Antibody edits against a Flavobacteriales HEPN domain-containing protein

The target is a HEPN domain-containing protein from Flavobacteriales, possibly one domain of it: MRTVAHVPHPLMRITINHWNDKYQLRYELDRYEQTYKFDADVVSLEDVKSSAERMADDVLKCFVSMRSLLLQDTP

The starting antibody Fv, numbered sequentially along each chain, is: VH: QVQLQQWGAGLLKPSETLSLTCAVYGGDVTSNSLSWIRQPPGKGLEWIGEIKPDGEILYNPSLKSRVTMSVDTSKNQFSLKVSSVTAADTAVYFCARDGNPFQLMAVWGKGTTVTVSS VL: QSVLTQPPSASGTPGQRVSISCSGSSSISGLYSVWWYQQLPGTAPKLLIFIDDQRPSGVPDRFSGSKSGTSASLAISGLRSEDEADYYCAAWILSLEALVFGTGTKVTVL

Co-folded model of the target and the binder:
């Protein structure tokens, strides 16, 4: 597996890896991660980078829910 | 409760290097992202850059060639250097620290006024 | 030429609702997550809203945020004299690879 792109973000680490004819778009924040796989014979790296940018806001909102689930931190 | 104290030289001549330090109290300097921000007199805020807990550094591309940020874990401090200053670098400089992983710049220092003589 | 544009000022009397817009320029492909900061005169900014509409602990619920399309909004209901301050939005602009603050709005309480 090889990291082929990095998308800078102030909260998330966003990387695109290439492995077994797939692009793997990975978002990491604190102790949480999300991974989305794309067929490299169907989409280009630039397509995946564009998706990474468009998805970033919704991915971040999903991390908010993941943190709430794990912490179960209510008074 | 996390607090930030900042200091550094406030009066510089053109071409000198600006050097500012920020100390973290009530928290670990490596546990949360750290930022530097500046505000020219009577103007808005400008983001300088961010240091993440894993050591990744993001610089404002407009400043990247002149800016260096670093962390000193033994002193629980982080620092900003801006080389080759001009009058355009005159501003109040703030350090800041993220809160939870979603709260960018939740805690701020009180600011350090830096004046570059013309 | 500004990437995130806010009205330069807004005003109201105590008890009124004031709204501040934060608009992305046509050159950005969307307005992602937005943070709002309050800066009282002579002080450092304070985080007021994170991720469009979330409030940190200790921020009153009369402050609310929203986002639609390329625009975000901060609303202050029940305006108080202590709300007189400068307000800045901020967002990460992926094409610039930078965190950008809005142009700022001075709120005056009459």
């Amino acid at each position: 597996m090889r990291t082929v792109a990095h998308v800078p973000h102030p909260l998330m680490r966003i990387t695109i890896n290439h492995w077994n004819d797939k692009y793997q778009l990975r978002y990491e924040l604190d102790r949480y991660e999300q991974t989305y796989k794309f067929d490299a014979d169907v989409v280009s790296l630039e397509d995946v980078k564009s998706s990474a940018e468009r998805m970033a806001d919704d991915v971040l909102k999903c991390f908010v829910s993941m943190r709430s689930l794990l912490l179960q931190d209510t008074p | 409760q996390v607090q930030l104290q900042q200091w550094g030289a406030g009066l510089l001549k053109p071409s000198e290097t600006l050097s500012l330090t920020c100390a973290v109290y009530g928290g670990d300097v490596t546990s949360n992202s750290l930022s530097w921000i500046r505000q020219p007199p009577g103007k808005g805020l400008e983001w300088i850059g961010e240091i993440k807990p894993d050591g990744e550094i993001l610089y404002n591309p407009s400043l990247k060639s002149r800016v260096t940020m670093s962390v000193d874990t033994s002193k629980n401090q982080f620092s900003l250097k801006v080389s080759s200053v001009t009058a355009a670098d005159t501003a109040v400089y703030f350090c800041a620290r993220d809160g939870n992983p979603f709260q960018l710049m939740a805690v701020w220092g009180k600011g350090t006024t830096v004046t570059v003589s013309s | 030429q500004s990437v995130l544009t806010q009205p330069p000022s807004a005003s109201g009397t105590p008890g009124q609702r004031v709204s501040i817009s934060c608009s992305g320029s046509s050159s950005i492909s969307g307005l992602y997550s937005v943070w709002w900061y309050q800066q009282l005169p002579g002080t450092a900014p304070k985080l007021l809203i994170f991720i469009d509409d979330q409030r940190p602990s200790g921020v009153p619920d009369r402050f609310s945020g929203s986002k639609s399309g390329t625009s975000a909004s901060l609303a202050i209901s029940g305006l108080r004299s202590e709300d007189e301050a400068d307000y800045y939005c901020a967002a990460w602009i992926l094409s610039l690879e930078a965190l950008v603050f809005g142009t700022g709005t001075k709120v005056t309480v009459l």

Every structure and binding effect described here is predicted by computation rather than measured.

The first design carries heavy Pro101Met + Leu104Phe, in CDR-H3, and is a far poorer predicted binder than the start, which remains the template, meaning the best design so far. Originally, heavy Pro101 rests against target Leu29, Asp30 and Arg67, and heavy Leu104 against target Pro10 and Leu11. The edited antibody cannot be placed reliably, and neither edit can be blamed alone.

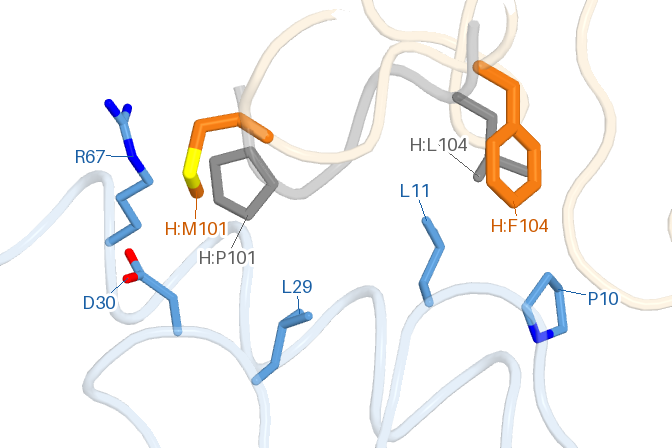
Heavy Pro101Met + Leu104Phe, with old side chains gray, new ones orange, and target Pro10, Leu11, Leu29, Asp30 and Arg67 blue. Throughout, dashed lines are the polar contacts of just the one model drawn; the text goes by what most predictions agree on, which may be fewer bonds.

Light Trp92Gln, in CDR-L3, is expected to reduce affinity sharply. The tryptophan lies along the target loop at Pro8, His9 and Pro10 and hydrogen-bonds to the Pro8 backbone. With glutamine, no dependable binding pose emerges, suggesting that this proline-rich loop needs a broad ring to lean on.

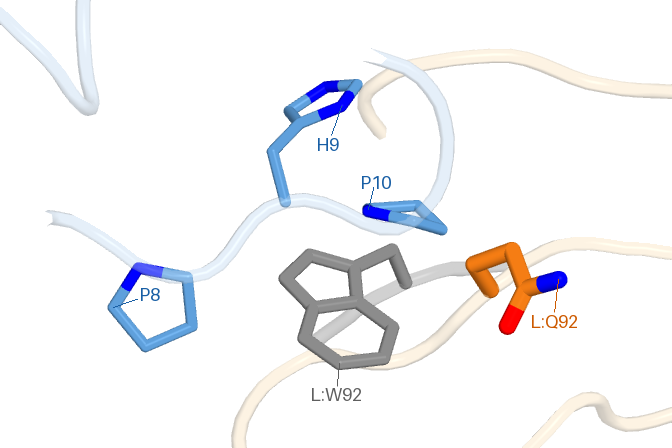
Light Trp92Gln beside target Pro8, His9 and Pro10.

Heavy Leu104Val is computed to be unfavorable. Leucine spans target Pro10 and Leu11, whereas valine reaches only Leu11. Light Ile51 gains contact with target Lys61, but this apparently does not make up for the shorter side chain.

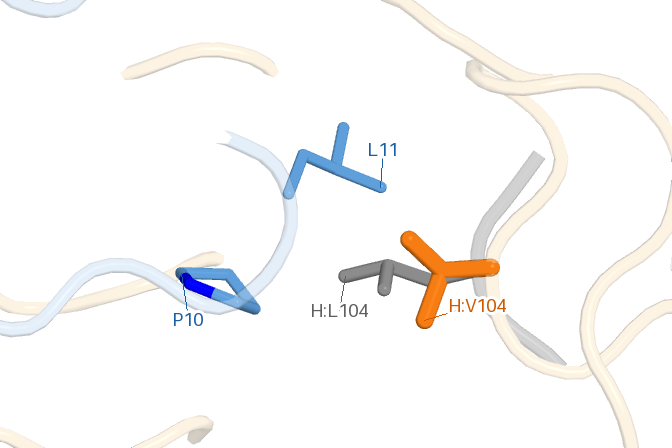
Heavy Leu104Val with target Pro10 and Leu11.

Pairing CDR-H2 and CDR-H3 edits, heavy Lys52Ile + Leu104Glu, gives a poorer predicted binder. Isoleucine still touches target Pro10 but cannot make lysine's hydrogen bonds to the His9 and Met12 backbone. Glutamate only grazes the nonpolar target Pro10 and Leu11, although heavy Leu58 now meets Pro10. Either edit could account for the decline.

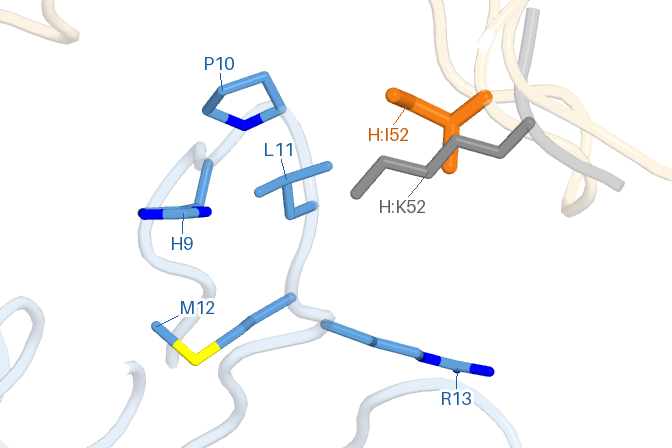
Heavy Lys52Ile along target His9 through Arg13.

Heavy Pro101Asp is expected to enhance affinity, and this design becomes the template. Aspartate keeps the contact with target Arg67, gives up proline's packing against Leu29 and Asp30, and sits near the like charge of Asp30. That hardly explains a gain. The benefit may lie elsewhere, as heavy Phe102 now reaches target Tyr32 and light Gln54 reaches target Val64, perhaps because CDR-H3 settles differently without proline.

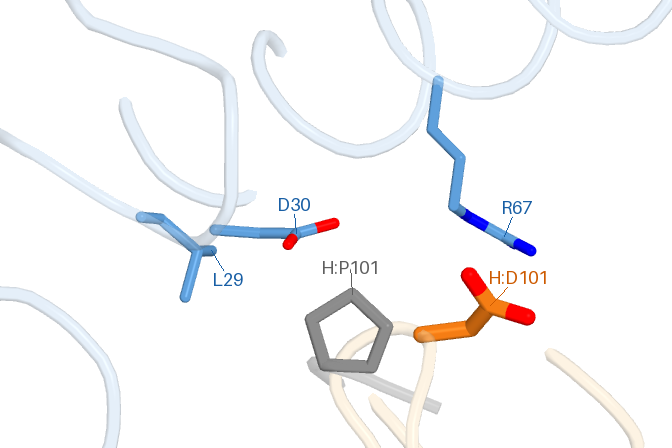
Heavy Pro101Asp near target Leu29, Asp30 and Arg67.

In CDR-L3, light Leu94Phe is computed to be favorable and is carried forward. Leucine touches only target Glu53, while phenylalanine also meets Val7, His9 and Ala56. The larger ring seems to fill space between the target's N-terminal segment and its helix, outweighing a lost hydrogen bond from the light Ser33 backbone to target Asp57.

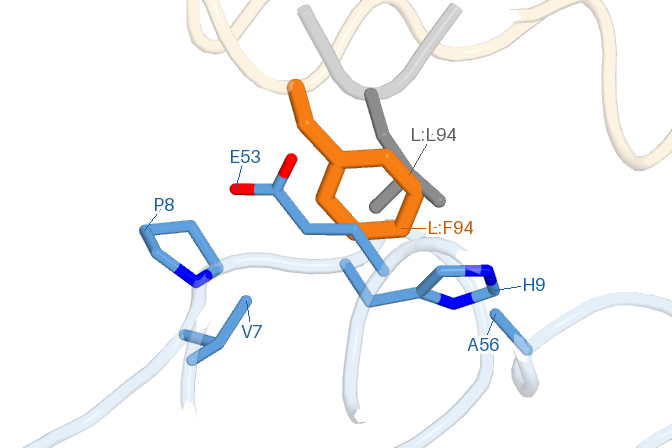
Light Leu94Phe among target Val7, Pro8, His9, Glu53 and Ala56.

Heavy Phe102Leu, in CDR-H3, is expected to hurt. Phenylalanine nestles among target Leu29, Tyr32, Phe63, Val64 and Arg67. Leucine keeps Leu29 and Val64 but trades the rest for Leu11 and Leu60. Heavy Leu104 also loses target Pro10 and Leu11, and light Ile51 loses target Leu60. A new hydrogen bond from light Ser29 to target Glu53 appears too little to offset this disturbed hydrophobic packing.

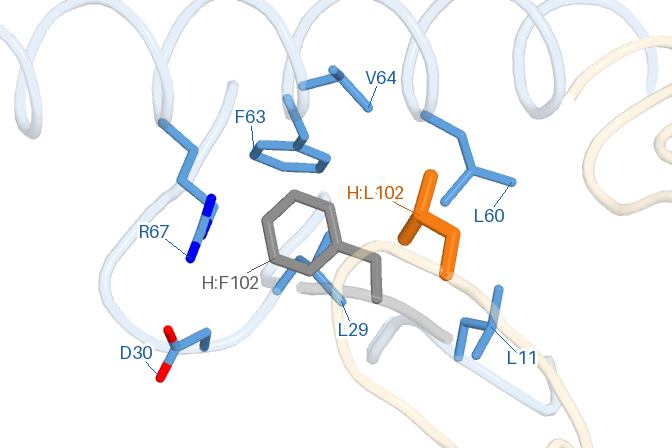
Heavy Phe102Leu with target Leu11, Leu29, Leu60, Phe63, Val64 and Arg67.

Predicted affinity is about the same with heavy Asp101Asn, so the template keeps aspartate. In the current template, aspartate both packs against target Arg67 and forms a salt bridge with it, while asparagine retains only the packing. Negative charge is therefore unlikely to be the main advantage over proline.

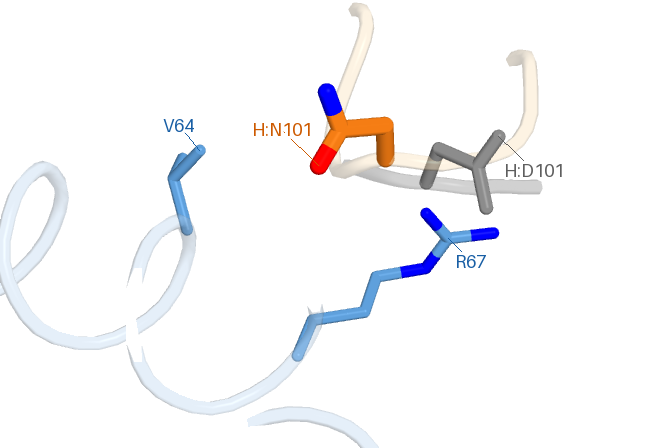
Heavy Asp101Asn beside target Val64 and Arg67.

Light Trp92Glu is computed to be strongly unfavorable. As with glutamine, the model finds no trustworthy pose once the ring covering target Pro8, His9 and Pro10 is gone. A flexible polar side chain, charged or not, seems a poor match for this loop.

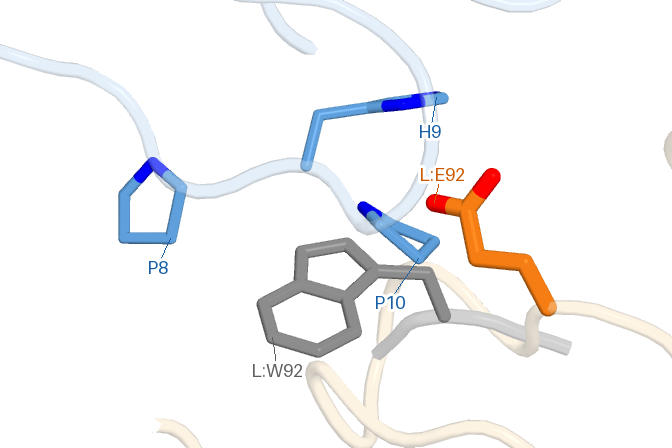
Light Trp92Glu with target Pro8, His9 and Pro10.

Light Trp92Phe is expected to reduce affinity, though less severely. Phenylalanine still covers target Pro8, His9 and Pro10 but lacks the ring NH that bonds to the Pro8 backbone. Heavy Lys52 shifts a hydrogen bond from the target Met12 backbone to that of Pro10 and stops packing there, and heavy Asp101 loses its salt bridge. The series suggests that an aromatic face preserves the pose and that tryptophan's size or hydrogen bond adds more.

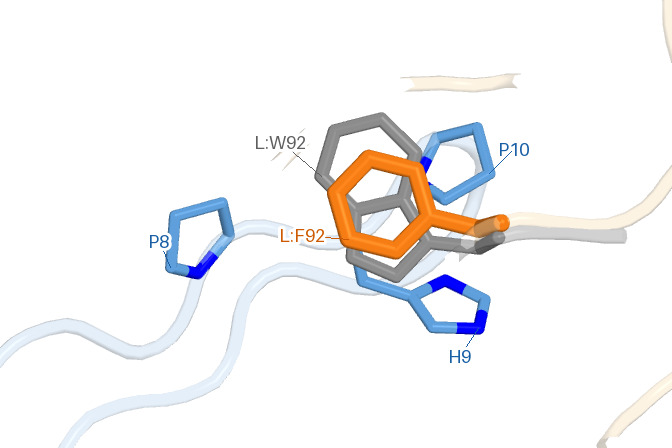
Light Trp92Phe against target Pro8, His9 and Pro10.

In CDR-H2, heavy Glu50Phe is computed to be neutral and is not kept. Both side chains touch target Pro10 despite their different chemistry, so this contact appears to need no charge and to gain nothing from a ring.

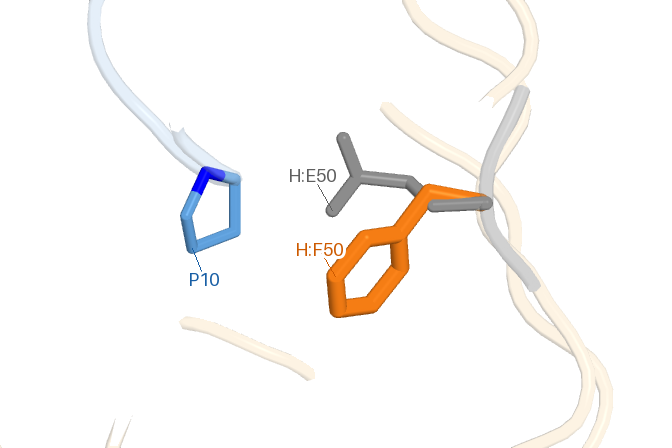
Heavy Glu50Phe next to target Pro10.

Light Ser33Arg, in CDR-L1, makes a much poorer predicted binder. Serine hydrogen-bonds to target Asp57. Arginine also bonds to Asp57 and packs along Asp57, Leu60 and Lys61, but brings its positive charge close to Lys61. Light Asp52 meanwhile loses its salt bridge and packing with that lysine. The disrupted charge pairing probably costs more than the added contacts return.

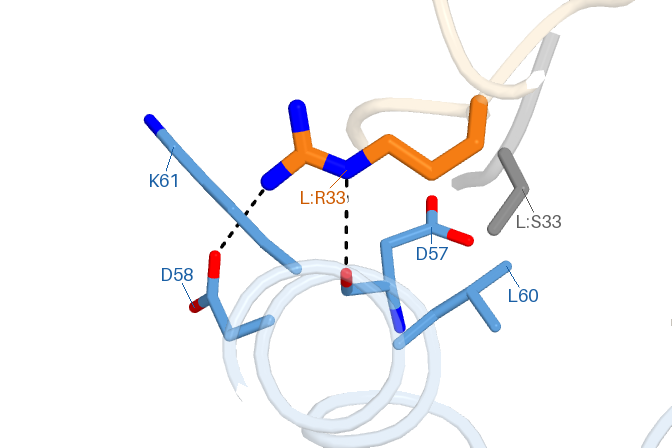
Light Ser33Arg near target Asp57, Asp58, Leu60 and Lys61.

Next door, light Tyr32Arg is expected neither to help nor to hurt, and the template stands. Tyrosine leans on target Arg54, whereas arginine only brushes Glu53 and Asp57, forming no salt bridge. The tyrosine contact thus looks dispensable.

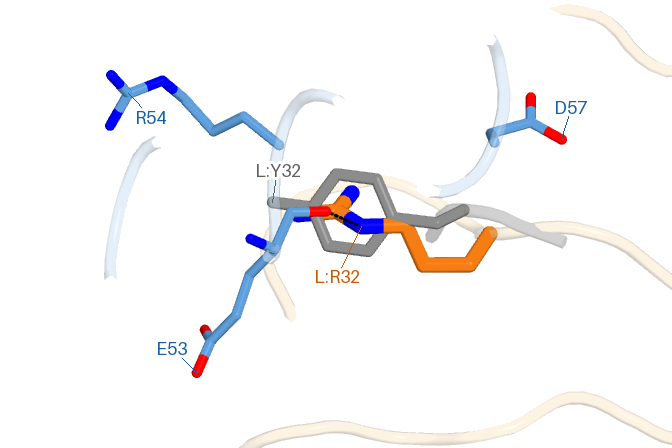
Light Tyr32Arg with target Glu53, Arg54 and Asp57.

Heavy Lys52Arg + Leu58Val, both in CDR-H2, is expected to reduce affinity greatly. Arginine keeps the hydrogen bond to the target His9 backbone but loses the one to Met12 and the packing against Pro10. Valine gives up leucine's faint contact with the same loop. Lysine's compact tip may suit this backbone better, but the effects of the edits cannot be separated.

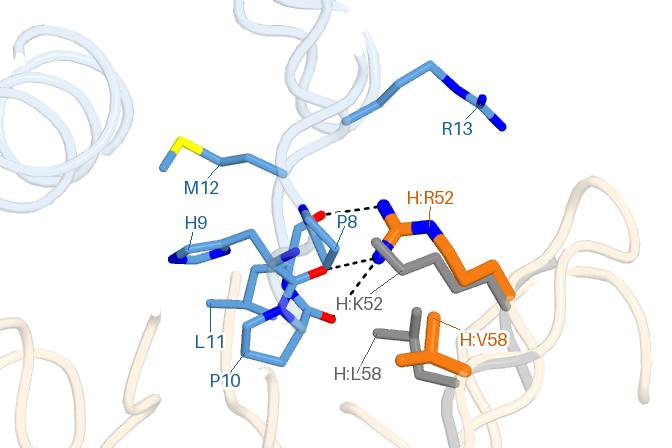
Heavy Lys52Arg + Leu58Val along target Pro8 through Arg13.

Heavy Asp98Gly + light Leu31Ser, in CDR-H3 and CDR-L1, yields a better predicted binder and the new template. Heavy Asp98 only skims target Pro10 and Leu11, and glycine makes no lasting contact. Light Leu31 has no steady partner, but serine packs against target Arg54 and hydrogen-bonds to the backbone of Glu53, Arg54, Ala56 and Asp57. Heavy Leu58 also gains target Pro10, and light Phe94 gains target Ile14, while heavy Lys52 and light Asp52 lose some packing. A small polar residue plausibly lets CDR-L1 approach the helix, although the glycine may contribute too.

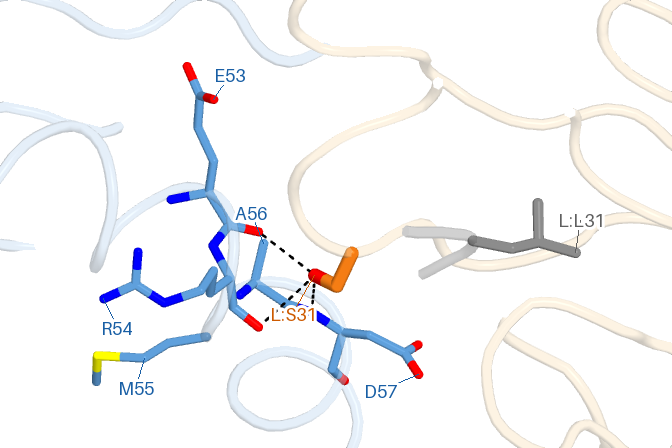
Light Leu31Ser beside target Glu53 through Asp57, with the old binder laid onto the new pose.

Light Gln54Asn, in CDR-L2, leaves predicted affinity essentially unchanged and is not adopted. Glutamine rests on target Val64, which the shorter asparagine scarcely reaches. Light Asp52 regains packing with target Lys61 and light Ser31 loses its bond to target Ala56, so these small changes may cancel.

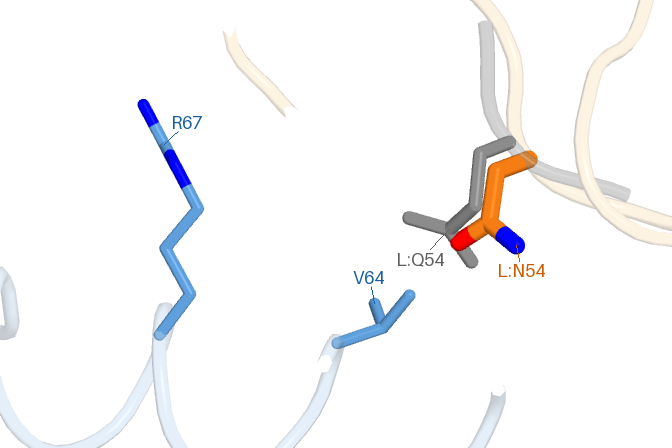
Light Gln54Asn near target Val64 and Arg67.

The best design combines heavy Asp98Gly + Pro101Asp with light Leu31Ser + Leu94Phe. It has a confidently modelled interface and is a far better predicted binder than the start: VH: QVQLQQWGAGLLKPSETLSLTCAVYGGDVTSNSLSWIRQPPGKGLEWIGEIKPDGEILYNPSLKSRVTMSVDTSKNQFSLKVSSVTAADTAVYFCARGGNDFQLMAVWGKGTTVTVSS VL: QSVLTQPPSASGTPGQRVSISCSGSSSISGSYSVWWYQQLPGTAPKLLIFIDDQRPSGVPDRFSGSKSGTSASLAISGLRSEDEADYYCAAWIFSLEALVFGTGTKVTVL

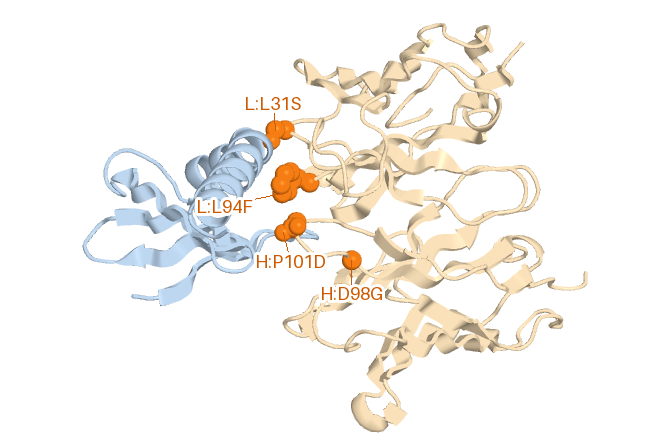
The final complex, with the target pale blue, the binder pale orange and side chains that differ from the start as orange spheres.

On the target loop from Pro8 to Met12, the predictions favor nonpolar cover combined with backbone hydrogen bonds, supplied by light Trp92, heavy Leu104 and probably heavy Lys52. They also favor aromatic rings over leucine at light Phe94, which links the target's N-terminal segment to its helix, and at heavy Phe102, which covers the patch around target Leu29, Phe63 and Val64.

Along the target helix, the predictions favor small polar side chains: light Ser33 at Asp57, light Ser31 (tested only with heavy Gly98) near Glu53, and aspartate or asparagine at heavy 101 beside Arg67. Heavy 50, light 32 and light 54 tolerate the replacements tried. The predictions argue against flexible polar residues at light 92, shortening heavy Leu104 to valine, and an arginine at light 33 that disturbs the salt bridge between light Asp52 and target Lys61.